# Designing a minibinder for an endospore appendage protein

The target is an endospore appendages core domain-containing protein from Paenibacillaceae.

Target sequence: MCNSALSCCSDKIIVQDKVCTNWQLAAAGTQTIYSDNISQIISGTGYVKFETGTGSLTVNFFKTGIVAAIQTIVIPAGGSSSFTVARFDTISLTATAAAQGEFCITVRYSL

Starting binder: GPPPRRRLRVTRDIELALAPGSKPRAETEVRPAESPRSPGRPRFRLVRVEFSLDPARVSPQGNPILRIEIEFEELEPQ

Computed backbone of the complex, before any changes:
Amino acid sequence: MCNSALSCCSDKIIVQDKVCTNWQLAAAGTQTIYSDNISQIISGTGYVKFETGTGSLTVNFFKTGIVAAIQTIVIPAGGSSSFTVARFDTISLTATAAAQGEFCITVRYSL
Amino acid sequence: GPPPRRRLRVTRDIELALAPGSKPRAETEVRPAESPRSPGRPRFRLVRVEFSLDPARVSPQGNPILRIEIEFEELEPQ
């Protein structure tokens, strides 16, 4: 039995990168808002705020090699949602009309 | 004098969507993995983090690519 998650781990360095953006979609459509080249992502924790626009915003999380989204969040206009997702590399937004907002994520990975 | 410390450098490229005229905000924190061999004692110190956004570096979708360069210095080899 592992006494803690850390007692079962190797002596790897854990790095946390926090990245925040103000995003904009000029019209209805889908846009990648985050794509990462690191294959050792442990988790991503963050939020999406849908600050300006109408309708709804769909946030999809993907892992290369898997066709279906591994997690999906729907946010009404003016809303926001937090998330925790593991083993992803790509995040997209799909909006039903022009939209603007904020996205922040802290990505934990090992070296 | 003491022996030279090893340096480890990591480069990440992150595609981001940005509203026109906006800039990403980024920061990096290093947490050493706690293990039975060295609990609570980090093996590396973060020396430098550089964030750069090259106007000529864009994805096929036209999105900017944020480059993060991270440099570590070894404190105590195991």

Every structure and binding effect here is inferred by computation, not observed in an experiment.

## Along the binder's strands

Does the variant with D13F and E27A clear the bar set by the starting design?

Result: No, it is predicted to fall short. Binder Phe13 keeps Asp13's hydrogen bond to target Asn37, adds another and packs against that residue. On the second strand, though, Ala27 loses Glu27's backbone bond to target Lys18, and binder Ile68 leaves target Asp17. The weakened strand pairing may outweigh the gains.

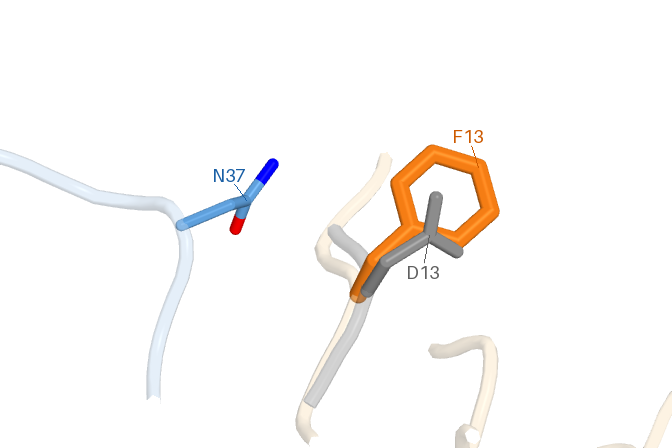
D13F beside target Asn37, with the old side chain in gray, the new one in orange and target residues in blue. Here and below, any dashes link polar atoms that lie close in one sampled model; the text follows the consensus of the predictions, so the two can differ.

After T11A and L66V, how well is the binder expected to bind?

Result: Probably less well than before. Binder position 11 only grazes target Asn37 either way. Leu66, on the fourth strand, rests against target Val19, which the shorter valine seems unable to reach. Binder Leu16 and Ile68 lose packing too, although Glu15 and Thr28 gain some.

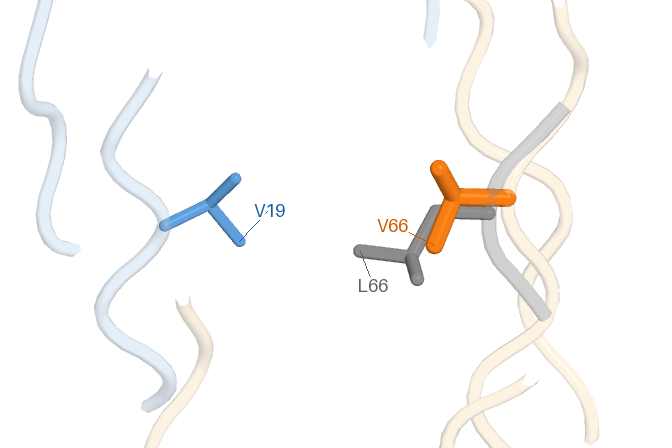
L66V with target Val19.

Do I14D and P20S undermine what the running best does well?

Result: Yes, the prediction is much worse, and the variant has no reliable modelled pose. In the running best, binder Ile14 lies against target Tyr34 and Pro20 against target Gln24. Putting a charge on a hydrophobic contact could be costly, as could loosening the loop, but both explanations are guesses.

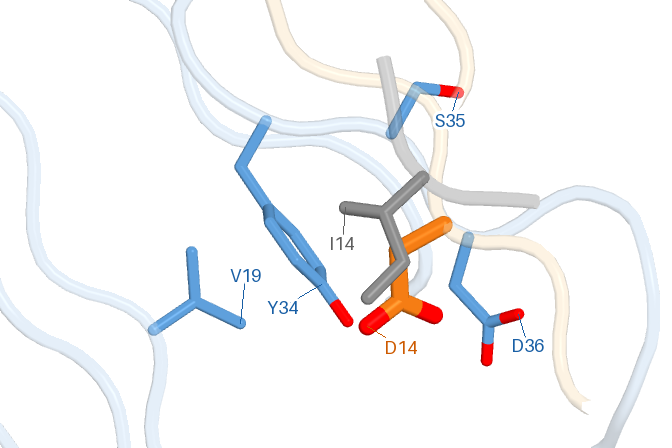
I14D with target Val19, Tyr34, Ser35 and Asp36.

How do E15Y and S35K alter the way the binder recognises the target?

Result: Predicted recognition worsens. Binder Glu15 pairs its backbone with target Ser35. Tyr15 packs against target Thr32 and Ser35 but bonds to Tyr34 instead, which may mean the strands align less well. Binder position 35 loses its faint touch on target Cys9, and Ala19 comes away from target Trp23.

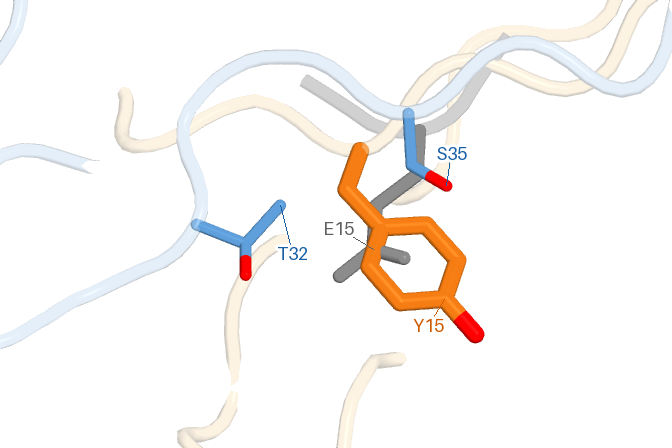
E15Y with target Thr32 and Ser35.

## The second strand and its flanking loops

Should I expect A19L and P20R to boost binding?

Result: No, a decline is predicted. Binder Leu19 retains Ala19's backbone bond to target Asn22 but trades contact with Trp23 for Gln24. Arg20 hardly reaches target Gln24, where proline sat snugly. Binder Leu16 and Leu66 also lose packing, so this loop may have trouble seating larger side chains.

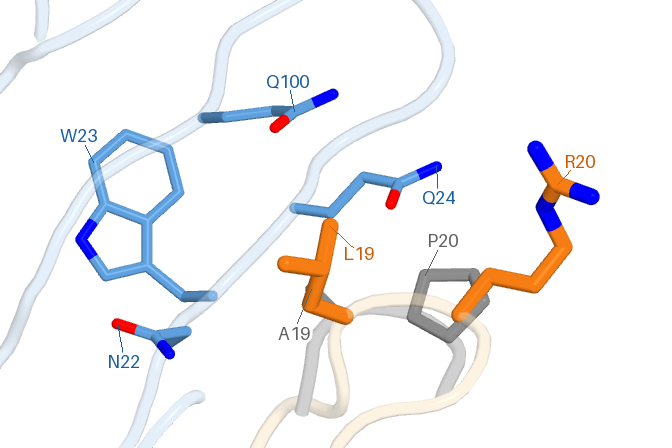
A19L and P20R with target Asn22, Trp23, Gln24 and Gln100.

Does predicted binding get worse or better with E15S and A26D?

Result: Worse, most likely. Binder Ser15 keeps the backbone bond to target Ser35 but not the packing, while Asp26 loses alanine's light contact with target Lys18 and Val19. Binder Ala33 gains a hold on target Ile14, yet Glu27, Thr28 and Glu29 all lose their hydrogen bonds to the target. That unzipping of the second strand is the likeliest cost.

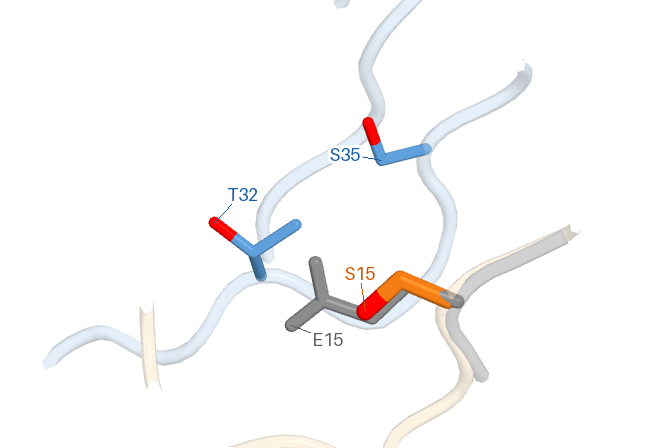
E15S with target Thr32 and Ser35.

Is the variant with L18F and E34A at least as good as the running best?

Result: No, it is expected to fall short. Binder Leu18 packs against target Thr21, whereas the flat phenylalanine ring only skims Thr21, Asn22 and Trp23. Binder Ala19 and Pro20 slip off target Trp23 and Gln24 as well. Position 34 has no lasting contact in either form, so suspicion falls mainly on the ring.

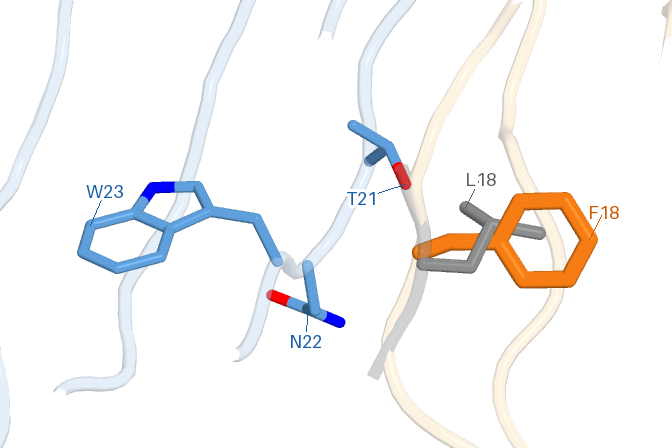
L18F with target Thr21, Asn22 and Trp23.

How well should the binder bind after L8Y and A19P?

Result: The prediction is weaker binding than before. Binder position 8 stays at the fringe, near target Ile13. Pro19 packs against target Trp23 and Gln24 but loses the backbone bond to Asn22, plausibly because proline has no amide hydrogen to donate. Binder Leu16 and Pro20 lose packing too.

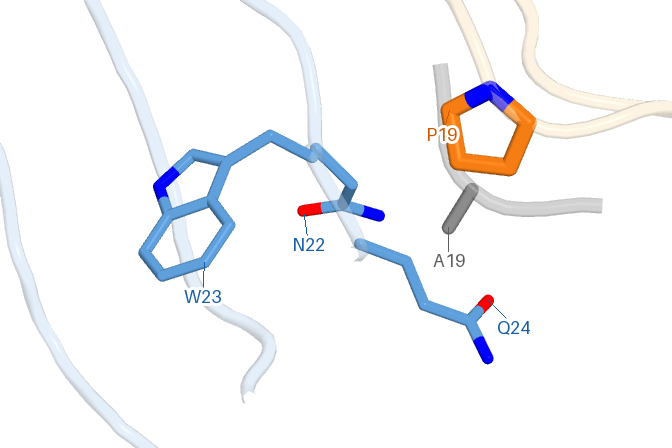
A19P with target Asn22, Trp23 and Gln24.

Does T28N undermine the running best's hold on the target?

Result: Yes, the modelled hold weakens. Binder Thr28 hydrogen-bonds to target Asp17. Asn28 makes no stable contact, and binder Ile68 also leaves Asp17. Polarity alone seems insufficient here: threonine offers a well-placed hydroxyl and a branched shape that suits strands.

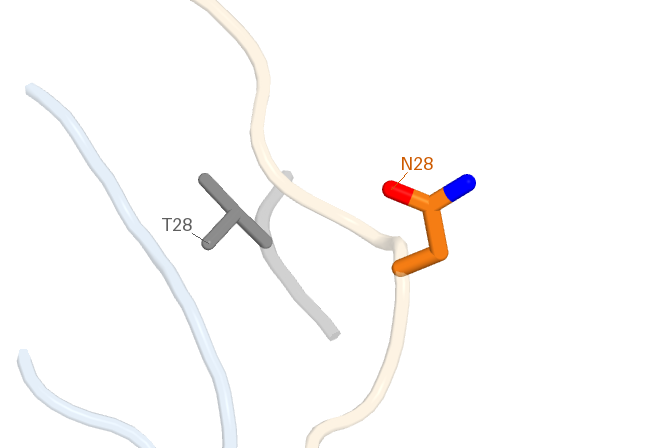
T28N, with the old binder laid onto the new pose and no target residue close enough to be drawn.

What do P24T and P32K do to recognition of the target?

Result: Predicted recognition worsens sharply, and no trustworthy pose emerges. Binder Pro24 only brushes target Cys20 and Thr21, and Pro32 only brushes target Lys12, so the contacts don't explain a drop this large. The prolines flank the second strand, and their rigidity may help position it.

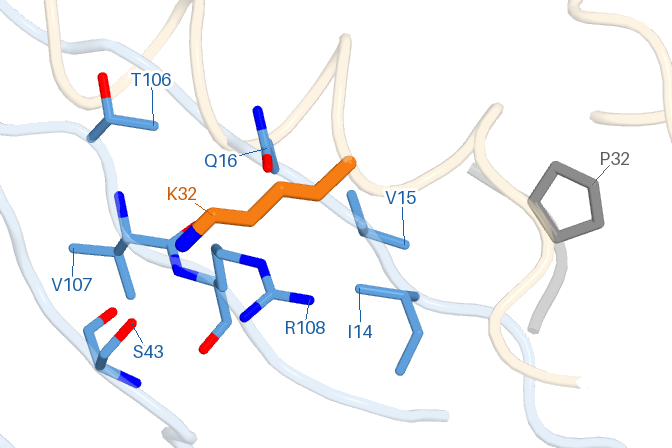
P32K, with the variant laid onto the earlier design's pose, near target Ile14, Val15, Gln16 and Arg108.

## The loops facing target Trp23 and Gln16

Should I expect a boost in binding from A17L?

Result: Yes, a boost is predicted. Binder Ala17 contacts target Gln31 and Ile33 and forms a backbone bond with Ile33. Leucine keeps all of this and also reaches target Trp23 and Leu25, apparently covering a hydrophobic patch that a methyl group leaves open. Binder Glu15 and Thr28 gain packing too. This variant becomes the running best.

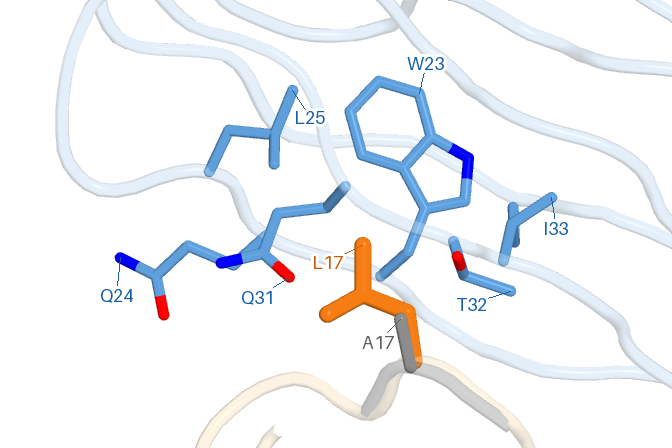
A17L with target Trp23, Leu25, Gln31 and Ile33.

With R31E and A33E added, is binding expected to get worse or better?

Result: Better, most likely. Binder Glu31 keeps Arg31's backbone bond to target Ile14. It also packs against target Ile14 and Gln16, hydrogen-bonds to Gln16 and forms a salt bridge with Arg108. Binder Glu33 gives up alanine's contact with target Lys12. Placing an acid opposite the target's arginine is a plausible source of the gain, though neither swap is tested alone. Both join Leu17 in the running best.

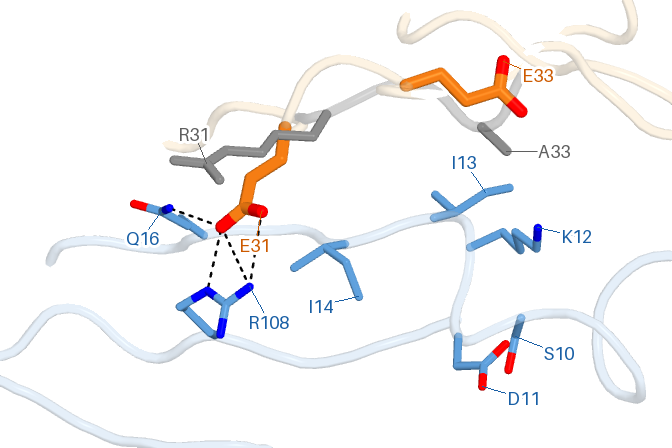
R31E and A33E with target Lys12, Ile14, Gln16 and Arg108.

## Polar sites and the margins of the interface

Does the A26Q variant measure up to the running best?

Result: No, it is predicted to come up short. Binder Ala26 lightly touches target Lys18 and Val19, while glutamine grazes only Lys18. Binder Glu15 and Leu16 gain packing, but Ile68 loses target Asp17. These mixed changes give no clear cause. Together with the Asp26 variant, they suggest that larger polar side chains fit poorly here.

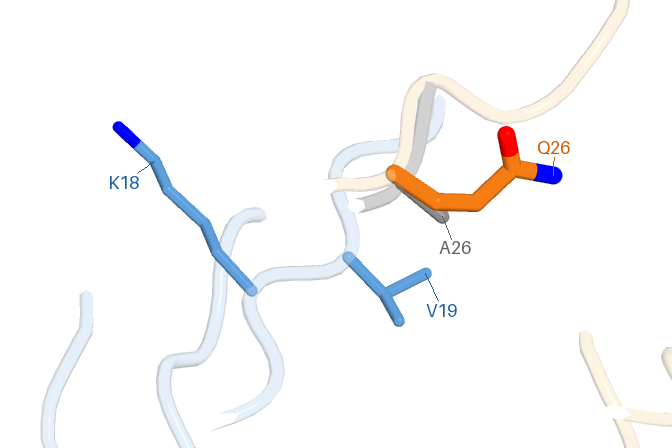
A26Q with target Lys18 and Val19.

After R12K, how strong is binding expected to be?

Result: Probably about as strong as before. Binder Arg12 forms salt bridges with target Asp17 and Asp36 and packs against Ile38 and Tyr109. Lysine does the same, though it drops the hydrogen bond to target Tyr34. A positive charge on a long side chain appears to be what matters. The running best keeps Arg12.

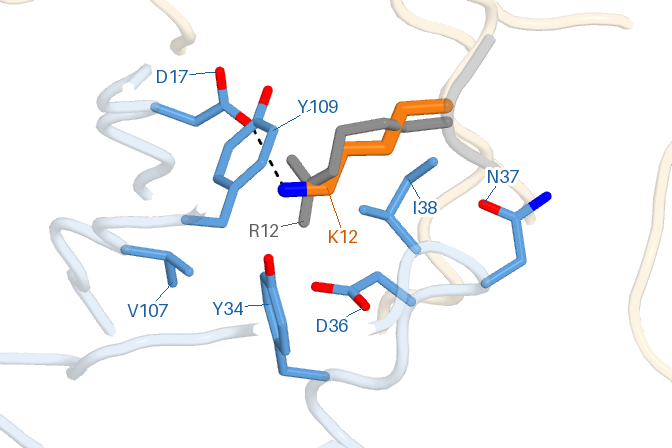
R12K with target Asp17, Tyr34, Asp36, Ile38 and Tyr109.

Does pairing A26Q with Q61E undermine the running best?

Result: Yes, the pair is predicted to weaken binding. Binder Gln61 has no lasting contact, whereas Glu61 hydrogen-bonds to target Thr32, as does nearby Asn63. Gln26 remains marginal, and binder Ile68 again loses target Asp17. The new bonds seem unable to offset the cost of A26Q.

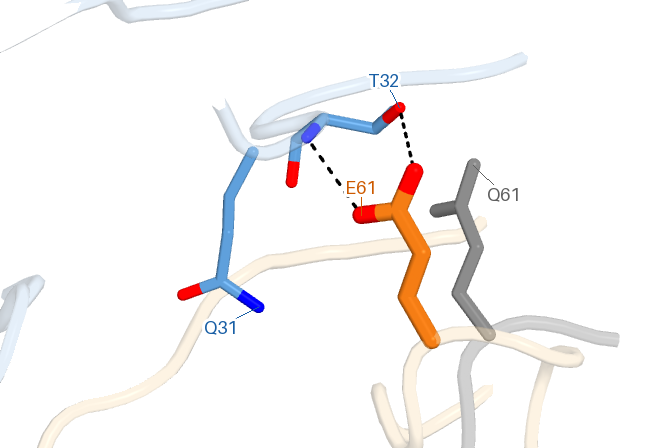
Q61E with target Gln31 and Thr32.

## The loops facing target Leu25 and Ser10

How does L17A change the binder's recognition of the target?

Result: Modelled recognition worsens. Alanine at binder position 17 still meets target Gln31 and Ile33 but no longer reaches Trp23 or Leu25. Binder Ser22 also loses a hydrogen bond to target Asn22, and a new salt bridge from binder Arg41 to target Asp11 does not appear to compensate. This reversal supports the value of leucine's hydrophobic reach.

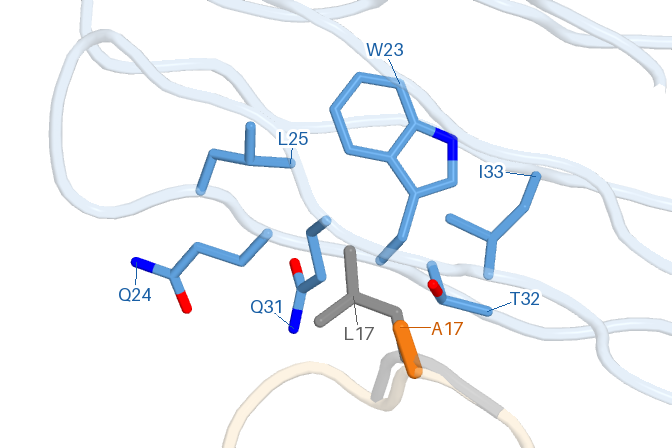
L17A with target Trp23, Leu25, Gln31 and Ile33.

Is E34P likely to boost binding?

Result: No, expect essentially no change. Binder Glu34 has no stable contact, and proline merely grazes target Ser10. This loop position seems to contribute little, and the swap is not carried forward.

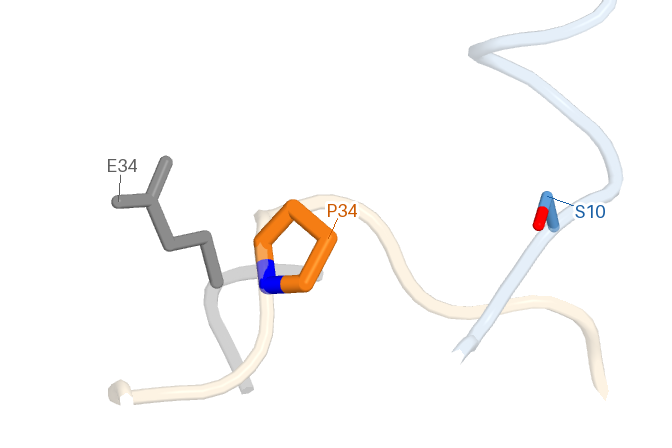
E34P with target Ser10.

## The resulting design

The best design overall carries A17L, R31E and A33E. It is predicted to bind far better than the starting design, with a confidently modelled interface.

Final sequence: GPPPRRRLRVTRDIELLLAPGSKPRAETEVEPEESPRSPGRPRFRLVRVEFSLDPARVSPQGNPILRIEIEFEELEPQ

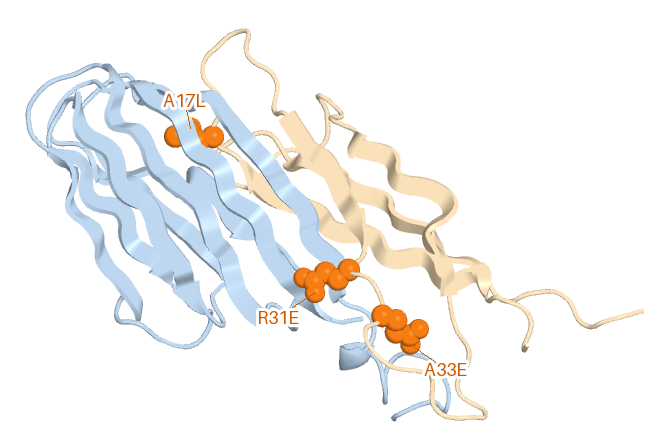
The whole final complex, with the target in pale blue, the binder in pale orange and the side chains that differ from the start as orange spheres.

## What this target wants from a binder

The predictions favor a binder that pairs its backbone with the target along two stretches. Binder positions 13, 15 and 17 bond to target Asn37, Ser35 and Ile33. Positions 19, 25, 27, 29 and 31 follow target Asn22, Cys20, Lys18, Gln16 and Ile14.

On that frame, the clearest preferences are leucine at binder position 17, reaching target Trp23 and Leu25, and threonine at 28, bonding to target Asp17. Arginine or lysine suits position 12, opposite target Asp17 and Asp36. Glutamate at 31, facing target Arg108, looks favorable, though it is only tested alongside Glu33. Paired swaps suggest, less firmly, keeping the nonpolar binder residues Ile14, Leu18, Ala19, Pro20 and Leu66.

The predictions argue against glutamine at binder position 26 and asparagine at 28. They also caution against bulkier residues at 18 to 20, removing Pro24 and Pro32 together, and any swap that gains side-chain contacts at the expense of backbone pairing.